Client: The target is the copper chaperone PCu(A)C from Hahella: MLNMKKLLLSALILLSSISAPAFSHGAKEGDIMVKHPWMRMVPVAGMNGAGYMTLTNMSDHQDRLVAIKGDWAKKFEIHETRDNNGMMEMQPVPEGVALPPGKTVELQPAGYHVMIMKIERQIRPGERLPVTLVFERNQQIDTFIVAQSLSGNDHEHH

The starting design is an 81-residue minibinder: MKREELYREEISRITEKGISIKVILVAYKDDKGKIYRNLQIQIDNGGIFIPYPVNPEDEISREEAKNIAKAYMKALIEELD

This is the structural model for those sequences.
Amino acid sequence: MLNMKKLLLSALILLSSISAPAFSHGAKEGDIMVKHPWMRMVPVAGMNGAGYMTLTNMSDHQDRLVAIKGDWAKKFEIHETRDNNGMMEMQPVPEGVALPPGKTVELQPAGYHVMIMKIERQIRPGERLPVTLVFERNQQIDTFIVAQSLSGNDHEHH
Amino acid sequence: MKREELYREEISRITEKGISIKVILVAYKDDKGKIYRNLQIQIDNGGIFIPYPVNPEDEISREEAKNIAKAYMKALIEELD
């Protein structure tokens, strides 16, 4: 609860930058809208991370997020985390994330996420990290994952 | 579908400048026998949880897990200064 409120406000501020309008803010490429791609900062090279975002399928057809590509880590996979009595259990989802027609799907810490492995450098809060989202219906969306601080202090206090 | 917990172990606890970080390694097995590992990083009163994904085929060593905890502690202290 507390961290989510801070995250929402900071995302709005970051999306006002010149580099954001072409890809991340309200962008509709084909029938998929991508909102608020984010991850936590990465303190040293070689570590893993997790990416999150909101996906809305604006069409009347089934679609699916099947892959993520980027050049700043060794591997990007789709995983699902479930909360089992306080234990966060992670497993790969090789089939990807289903996007039912007209529905919004959240990739979030206790759910689906992008597992980002062997990140090749330190990633500081506020950095924008290019990724390409690949969907089953052969569309691709170029956007940025925005790195957030560990404490959430860079998301403005309200 | 439930997974079987194989073990749960606190492998590191770091306290510095009034901040405490606890790292717990959890291993569990699904009904097909595949083993999953997860690091749970809990910071001061459990207010911040940082999941650290580990591939099912990879094994994270205790030394690597301790180094991850140290890296997060250093970064968090720098954010709070």
């Amino acid at each position: 609860m507390l961290n989510m409120k801070k995250l929402l406000l900071s995302a709005l501020i970051l999306l006002s930058s010149i580099s954001a309008p072409a890809f991340s803010h309200g962008a509709k490429e084909g029938d998929i809208m991508v909102k608020h791609p984010w991850m936590r900062m990465v303190p040293v090279a070689g570590m893993n991370g997790a990416g999150y975002m909101t996906l809305t399928n604006m069409s009347d057809h089934q679609d699916r997020l099947v892959a993520i590509k980027g050049d700043w880590a060794k591997k990007f996979e789709i995983h699902e985390t479930r909360d089992n009595n306080g234990m966060m259990e992670m497993q790969p989802v090789p089939e990807g994330v289903a996007l039912p027609p007209g529905k919004t799907v959240e990739l979030q810490p206790a759910g689906y996420h992008v597992m980002i492995m062997k990140i090749e450098r330190q990633i500081r809060p506020g950095e924008r990290l290019p990724v390409t989202l690949v969907f089953e219906r052969n569309q691709q969306i170029d956007t940025f994952i925005v790195a957030q601080s560990l404490s959430g202090n860079d998301h403005e206090h309200h | 579908m439930k997974r079987e917990e194989l073990y749960r172990e606190e492998i590191s606890r770091i306290t510095e400048k009034g901040i405490s970080i606890k790292v717990i390694l959890v291993a569990y097995k699904d009904d097909k026998g595949k083993i999953y590992r997860n690091l749970q990083i809990q910071i001061d009163n459990g207010g911040i949880f940082i999941p650290y994904p580990v591939n099912p085929e990879d094994e994270i060593s205790r030394e690597e897990a301790k180094n991850i905890a140290k890296a997060y502690m250093k970064a968090l202290i720098e954010e709070l200064d």

How does it sit?

Consultant: All structures and binding effects here are computed predictions, not laboratory measurements. The binder's sheet meets the target's methionine-rich strand, M87 to M90, where binder Y28 and N38 hydrogen-bond to the backbone. Its helix lays I68, Y72, L76 and E79 across the target loops around P43, M47 and L150. This is our first template, the best design so far, on which swaps are made.

Client: What does I48H+N55F do?

Consultant: The modelled interface deteriorates sharply. In the binder's fourth strand, I48 grazes target L150 and S151, and N55 rests on target M117. The variant cannot be placed reliably, so neither swap can be singled out.

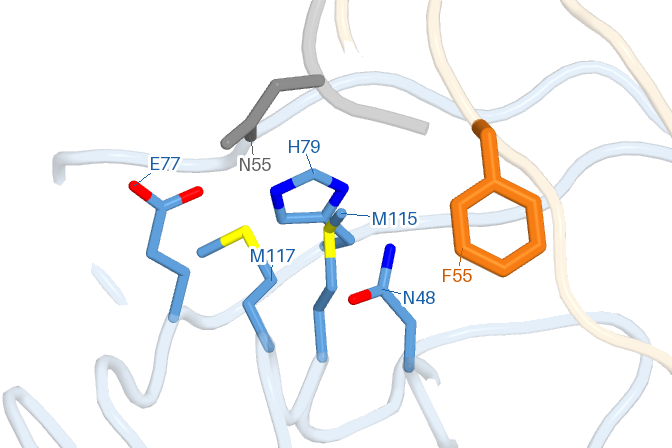
N55F overlaid on the earlier pose near target N48, M115 and M117, with the old side chain gray, the new orange and target residues blue. Dashes in these pictures mark polar contacts in a single prediction; a bond that most other predictions lack is treated as absent in the text.

Client: And Q40R+Y72R?

Consultant: It deteriorates badly, leaving no trustworthy pose. Binder Q40 only skims the target strand, but Y72 lies against target P43, M47 and L150. A charge probably suits that greasy patch poorly.

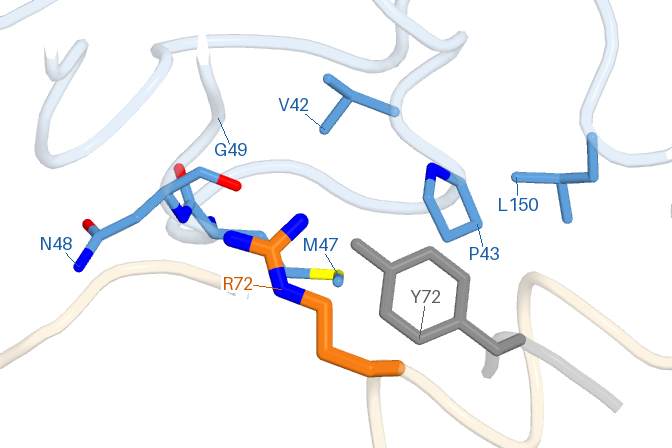
Y72R overlaid on the earlier pose, near target P43, M47 and L150.

Client: What about Y28K+P56I?

Consultant: The modelled interface deteriorates. Binder Y28 lies against target M87 and E89 and bonds to the M90 backbone, while binder P56 meets target P92. Neither replacement keeps a steady contact, which plausibly explains the decline.

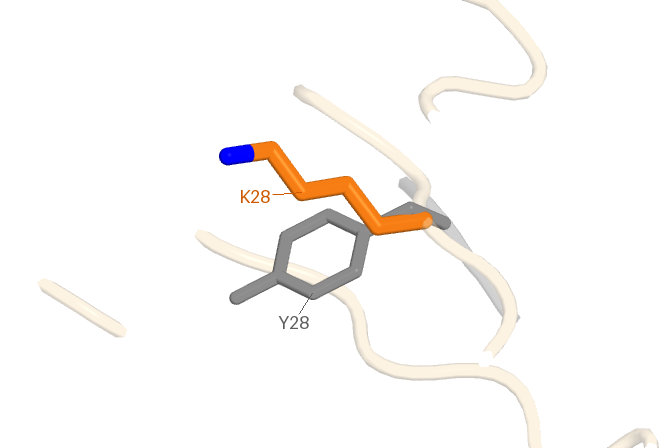
Y28K, with the old binder overlaid on the new pose and no target residue close enough to draw.

Client: How does V26W+A71Y fare?

Consultant: The modelled interface holds level, so the template stays. Binder W26 meets target M87 as valine does, and helix position 71 trades target P43 for V44 and M47. The extra bulk brings no evident net gain.

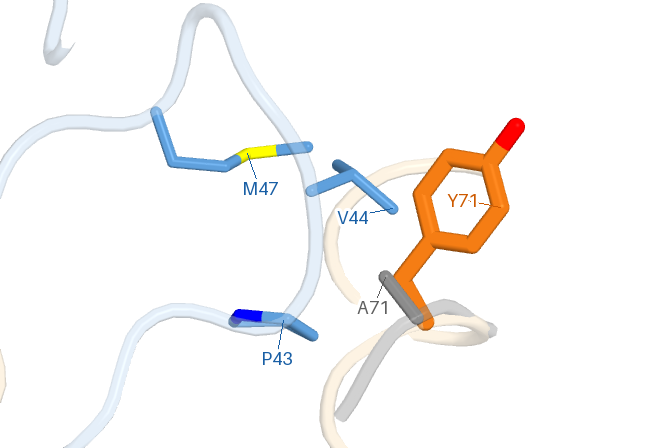
A71Y beside target P43, V44 and M47.

Client: And M1G+I68Y?

Consultant: The modelled interface improves, and this design becomes the template. On the helix, I68 touches target M47; tyrosine also reaches V44 and G46 and bonds to the G46 backbone. A ring tipped with a hydroxyl seems well suited to a loop offering both greasy side chains and exposed backbone. Binder G1 only brushes target R82, but the pose shifts too, so the credit is uncertain.

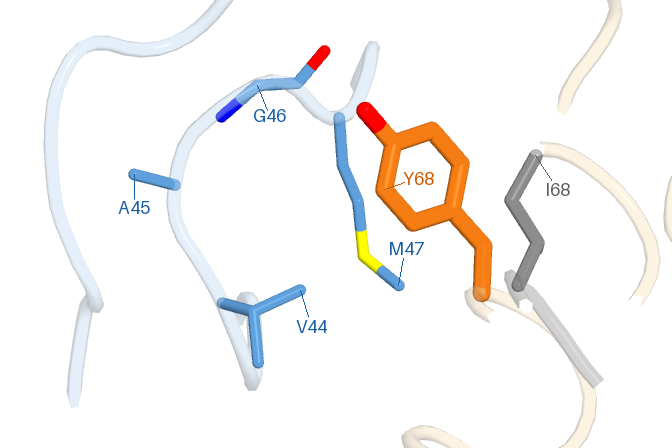
I68Y beside target V44, G46 and M47.

Client: What comes of N55F+L80N?

Consultant: Here the modelled interface deteriorates. Binder position 55, without a steady partner in this template, gains target M47 and N48, while position 80 still grazes target S151. The pose moves and binder I48 and F49 lose contacts, perhaps outweighing that gain.

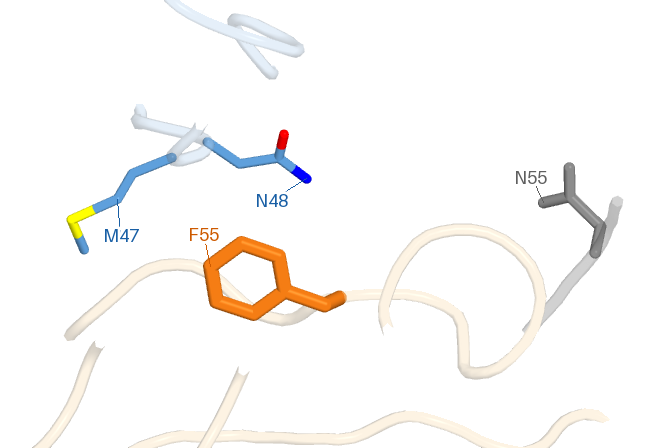
N55F near target M47 and N48, with the old binder overlaid on the new pose.

Client: Take E5A+R8V+A71R+L76A.

Consultant: A large deterioration follows. Binder positions 5 and 8 still reach target M87. On the helix, position 71 trades target P43 and V44 for M47, and the shorter A76 keeps target L150 but loses S151. Thinner helix packing may contribute, though four swaps and a shifted pose obscure the cause.

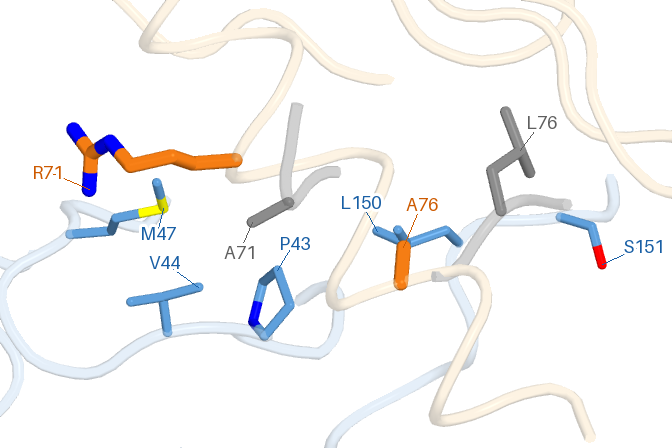
A71R+L76A with target P43, V44, M47, L150 and S151.

Client: What about N38Y+E57P?

Consultant: This pair improves the modelled interface, and both join the template. In the third strand, N38 by now hardly reaches target M90, whereas tyrosine settles against it. Aromatic rings pair well with methionine, a likely benefit. In the binder loop, proline lacks the backbone bond E57 makes to target K118 and just skims target K75; its own effect is not isolated.

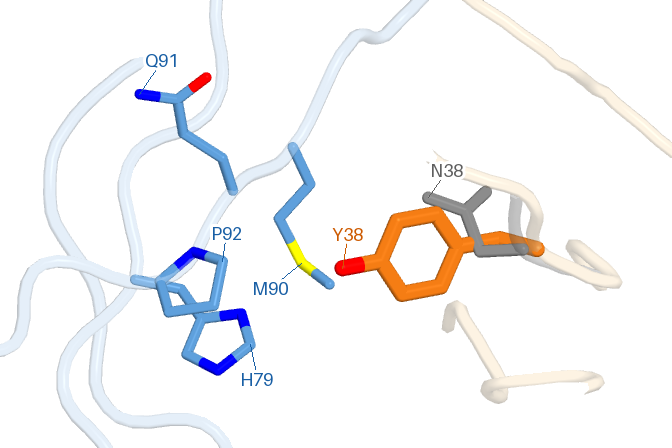
N38Y beside target H79, M90, Q91 and P92.

Client: And N55F+L76I?

Consultant: The modelled interface deteriorates severely. Previously unengaged, binder position 55 gains target M90, M115 and a backbone bond to N48. However, I76 keeps only target L150, losing S151, and binder R3 loses contacts as the pose shifts. Isoleucine branches close to the backbone and may fit this helix site less well.

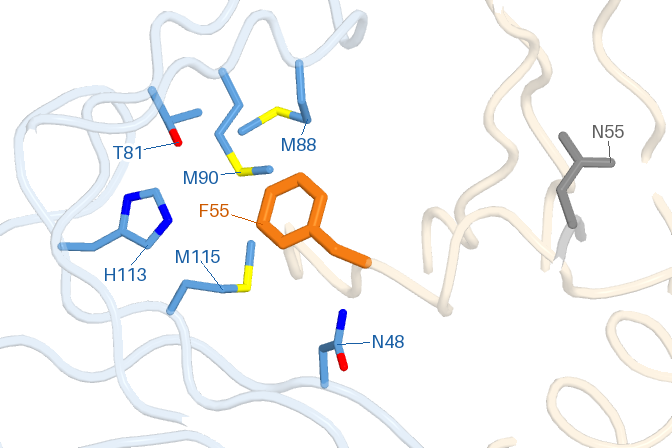
N55F near target N48, M90 and M115, with the old binder overlaid on the new pose.

Client: How about V26I+Y72W?

Consultant: It deteriorates steeply. Both binder positions keep their target partners: M87 for 26, and P43, M47 and L150 for 72. Yet the pose shifts, and binder Y28 and Y38 lose their packing against target M90. Possibly the larger ring displaces the binder at the sheet's expense.

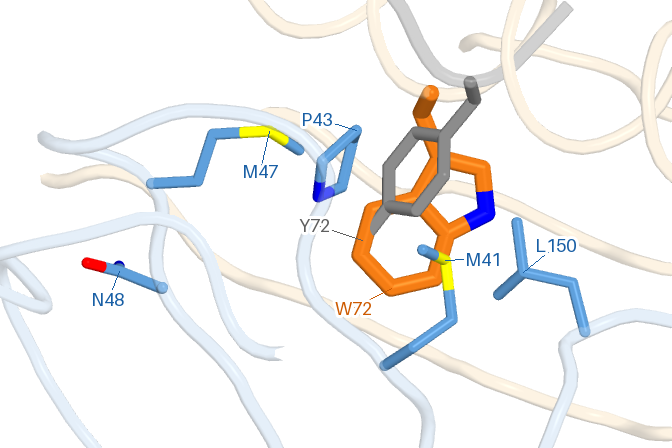
Y72W beside target P43, M47 and L150.

Client: What does Y36W+Y38H+I50Y+E79Q give?

Consultant: A major deterioration, with no dependable pose. In the template, binder Y36 meets target Q91 and P92, Y38 meets target M90, and I50 meets target N48 and G49. Binder E79 hydrogen-bonds to target L150 and S151, and neutral glutamine may accept those bonds less well, but any of the four could be responsible.

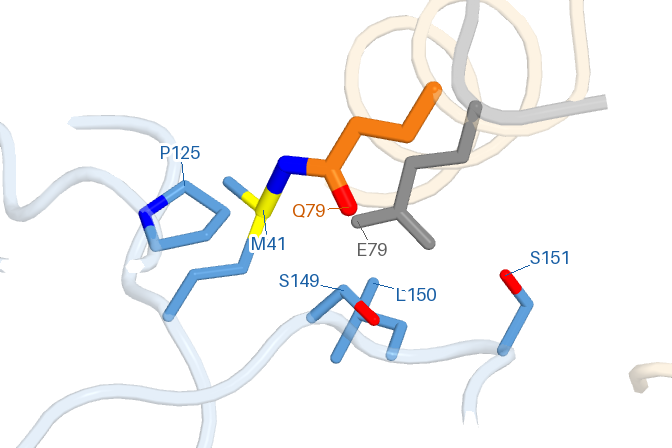
E79Q beside target S149, L150 and S151.

Client: And P51K+P53E?

Consultant: The modelled interface deteriorates greatly, and the binder's placement becomes uncertain. Binder P51 touches target M90 and M115 and makes a backbone bond to N48; binder P53 touches target M117. Flexible, charged residues may sacrifice both the strand's shape and its nonpolar fit.

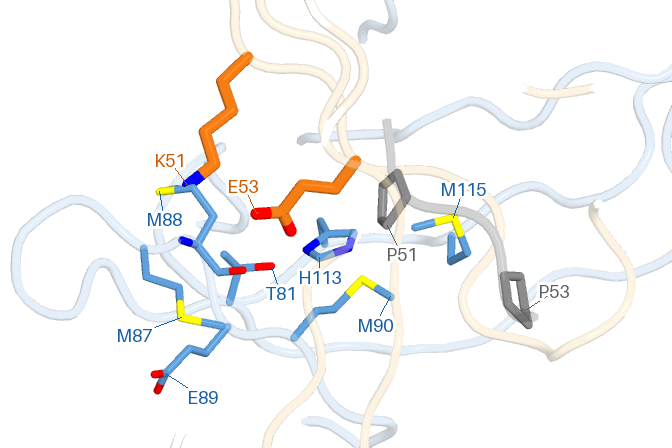
P51K+P53E overlaid on the earlier pose, near target M88, M90 and M115.

Client: What happens with R3L+I19V+N55F+P56L?

Consultant: The modelled interface improves, and all four enter the template. Binder R3 has a salt bridge to target E80 but sits near the like-charged target R82; leucine drops both and lies against target N84, M87 and E89. Binder position 19 makes no steady contact either way. From previously unengaged positions, F55 reaches target M88 and M90, L56 reaches target M47, and both make backbone bonds to target N48.

The pose shifts, with binder Y38 now bonding to the target M88 backbone. Covering methionines probably helps, but N55F also appears in three designs that deteriorate, so any benefit seems to depend on its company.

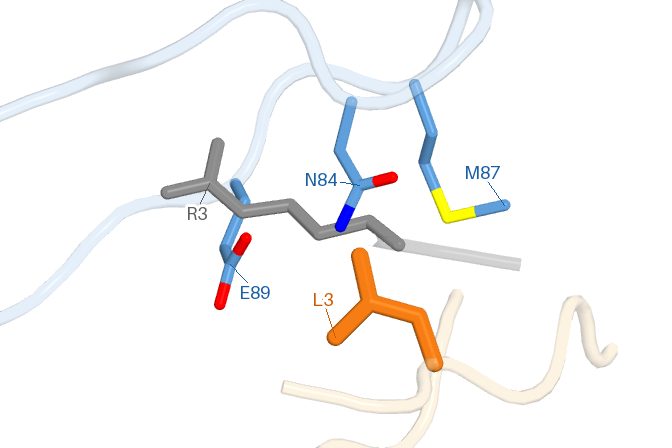
R3L near target N84, M87 and E89, with the old binder overlaid on the new pose.

Client: And E4I+I50L?

Consultant: The modelled interface is essentially unchanged, and neither is kept. Binder position 4 has no steady partner before or after, while position 50 exchanges target N153 for S151, apparently an even trade.

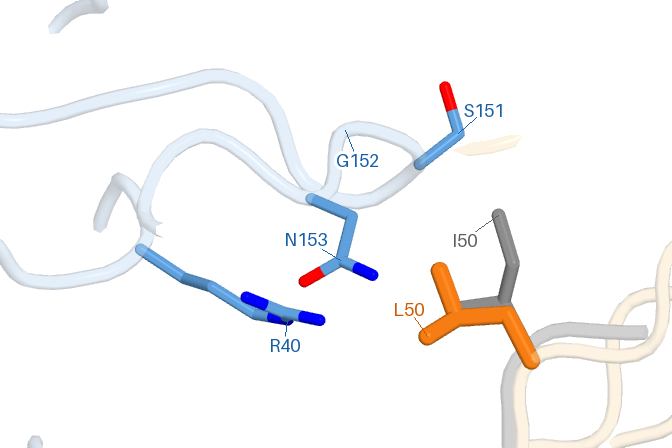
I50L beside target R40, S151 and N153.

Client: What about Q40K+L76I?

Consultant: The modelled interface deteriorates markedly. Binder position 40 stays peripheral, brushing target G86 instead of M88. I76 again loses target S151, and binder Y52 loses its bond to the target L150 backbone, suggesting a disturbed fit along that loop.

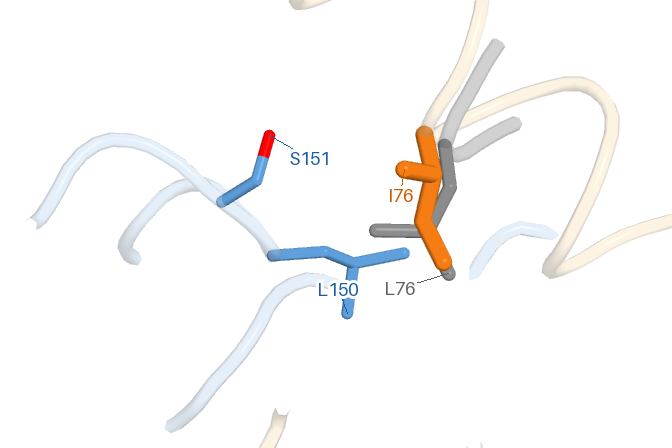
L76I beside target L150 and S151.

Client: How does Y36H+Y38F+P53N+L76A do?

Consultant: It deteriorates heavily. Binder H36 lets go of target M90. F38 still touches target M88 but, lacking the hydroxyl, loses the backbone bond. Binder N53 and A76 keep only glancing contact with target M88 and L150 respectively. These losses may add up.

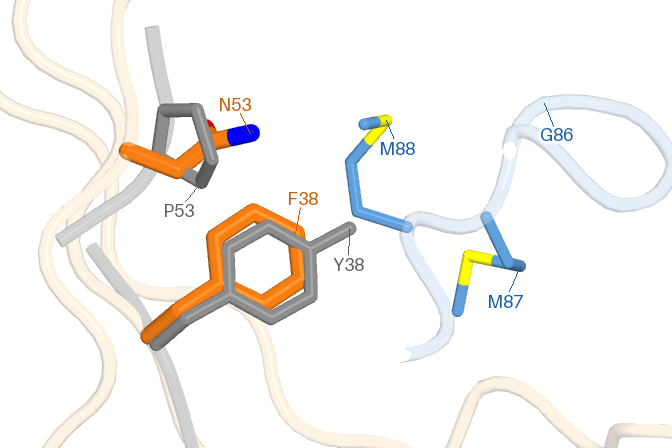
Y38F+P53N beside target G86, M87 and M88.

Client: And L80N+D81A?

Consultant: The modelled interface deteriorates. Neither binder position has a steady partner in the template, and afterward N80 merely skims target S151. Binder L76 loses its contact with that serine, but otherwise the contacts explain little.

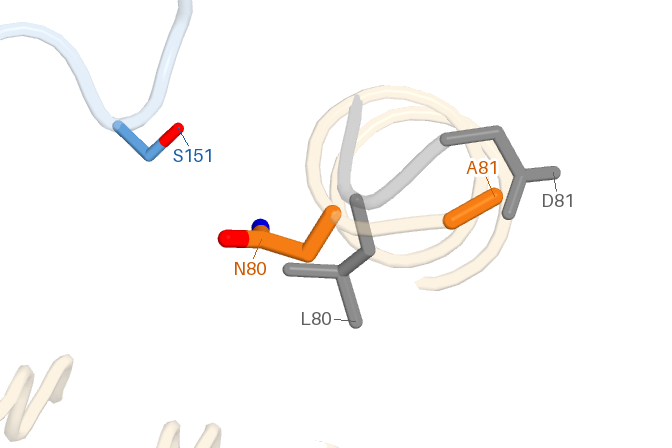
L80N+D81A near target S151.

Client: What of Y36V+I50T?

Consultant: Little changes in the modelled interface's standing, and the template stays. Binder position 36 gives up target M90, and position 50 leaves target N153 to graze R40. Binder F55 gains target T81, while L56 and P57 lose target M47. Neither swapped side chain appears essential in this pose.

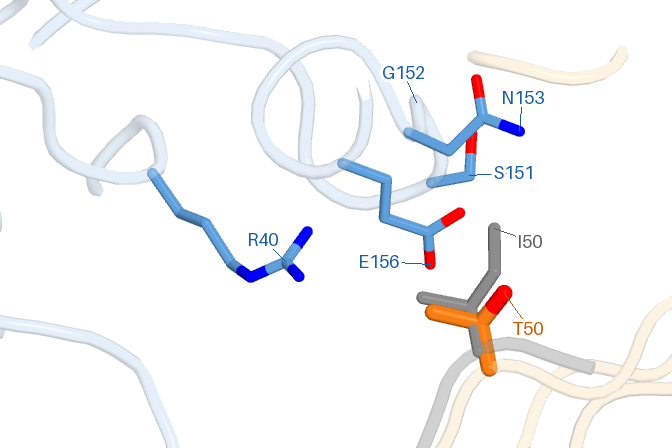
I50T near target R40, S151 and N153.

Client: And E5F+L76I?

Consultant: The modelled interface deteriorates sharply. Binder F5 meets target M87 as glutamate does, while I76 once more loses target S151. Binder L3 also leaves target N84 and M87, and F55 loses its bond to target N48. L76I is the recurring suspect, though it never appears alone.

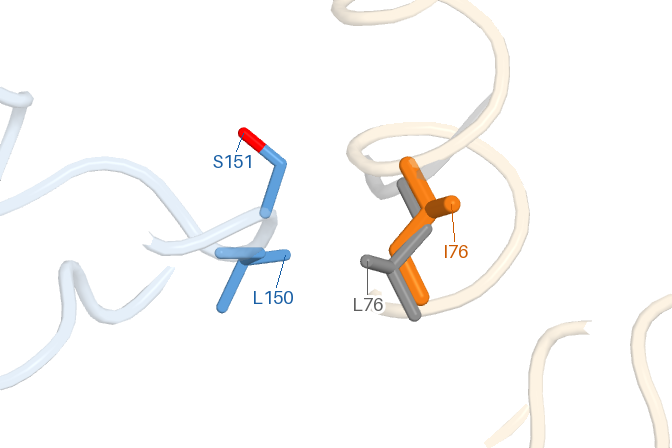
L76I with target L150 and S151.

Client: Which design comes out best overall?

Consultant: The one carrying M1G+R3L+I19V+N38Y+N55F+P56L+E57P+I68Y. Its modelled interface improves greatly on the start and is predicted with confidence. Its sequence is: GKLEELYREEISRITEKGVSIKVILVAYKDDKGKIYRYLQIQIDNGGIFIPYPVFLPDEISREEAKNYAKAYMKALIEELD

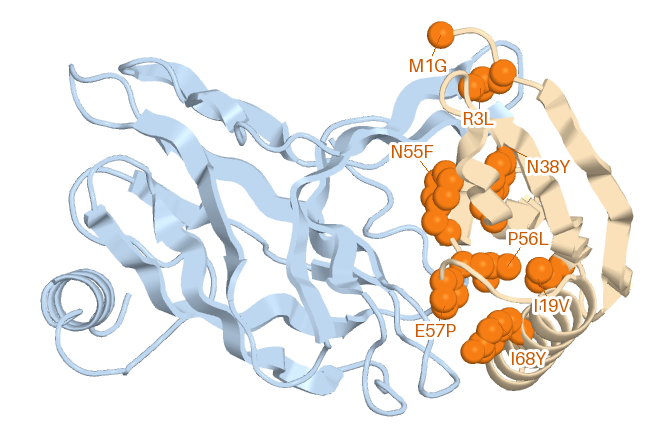
The final complex, with the target pale blue, the binder pale orange and side chains that differ from the start as orange spheres.

Client: So what does this target want from a binder?

Consultant: The predictions favor nonpolar cover for its methionines, combined with hydrogen bonds to its backbone. Because swaps come in groups, individual roles are inferred. Along target M87 to M90, they favor binder L3 and F55, with tyrosines at 28 and 38 offering both a ring and a hydroxyl. Around target P43 to N48, they favor binder L56, Y68 and Y72. At target L150 and S151, they favor leucine at binder 76 and hydrogen-bonding glutamate at 79. Binder positions 36 and 50 look more tolerant in the final pose.

The predictions argue against alanine or isoleucine at binder 76, arginine or tryptophan at 72, removing the tyrosines at 28 and 38, and charges in place of the prolines at 51 and 53. They also caution against gaining a local contact at the cost of established ones elsewhere.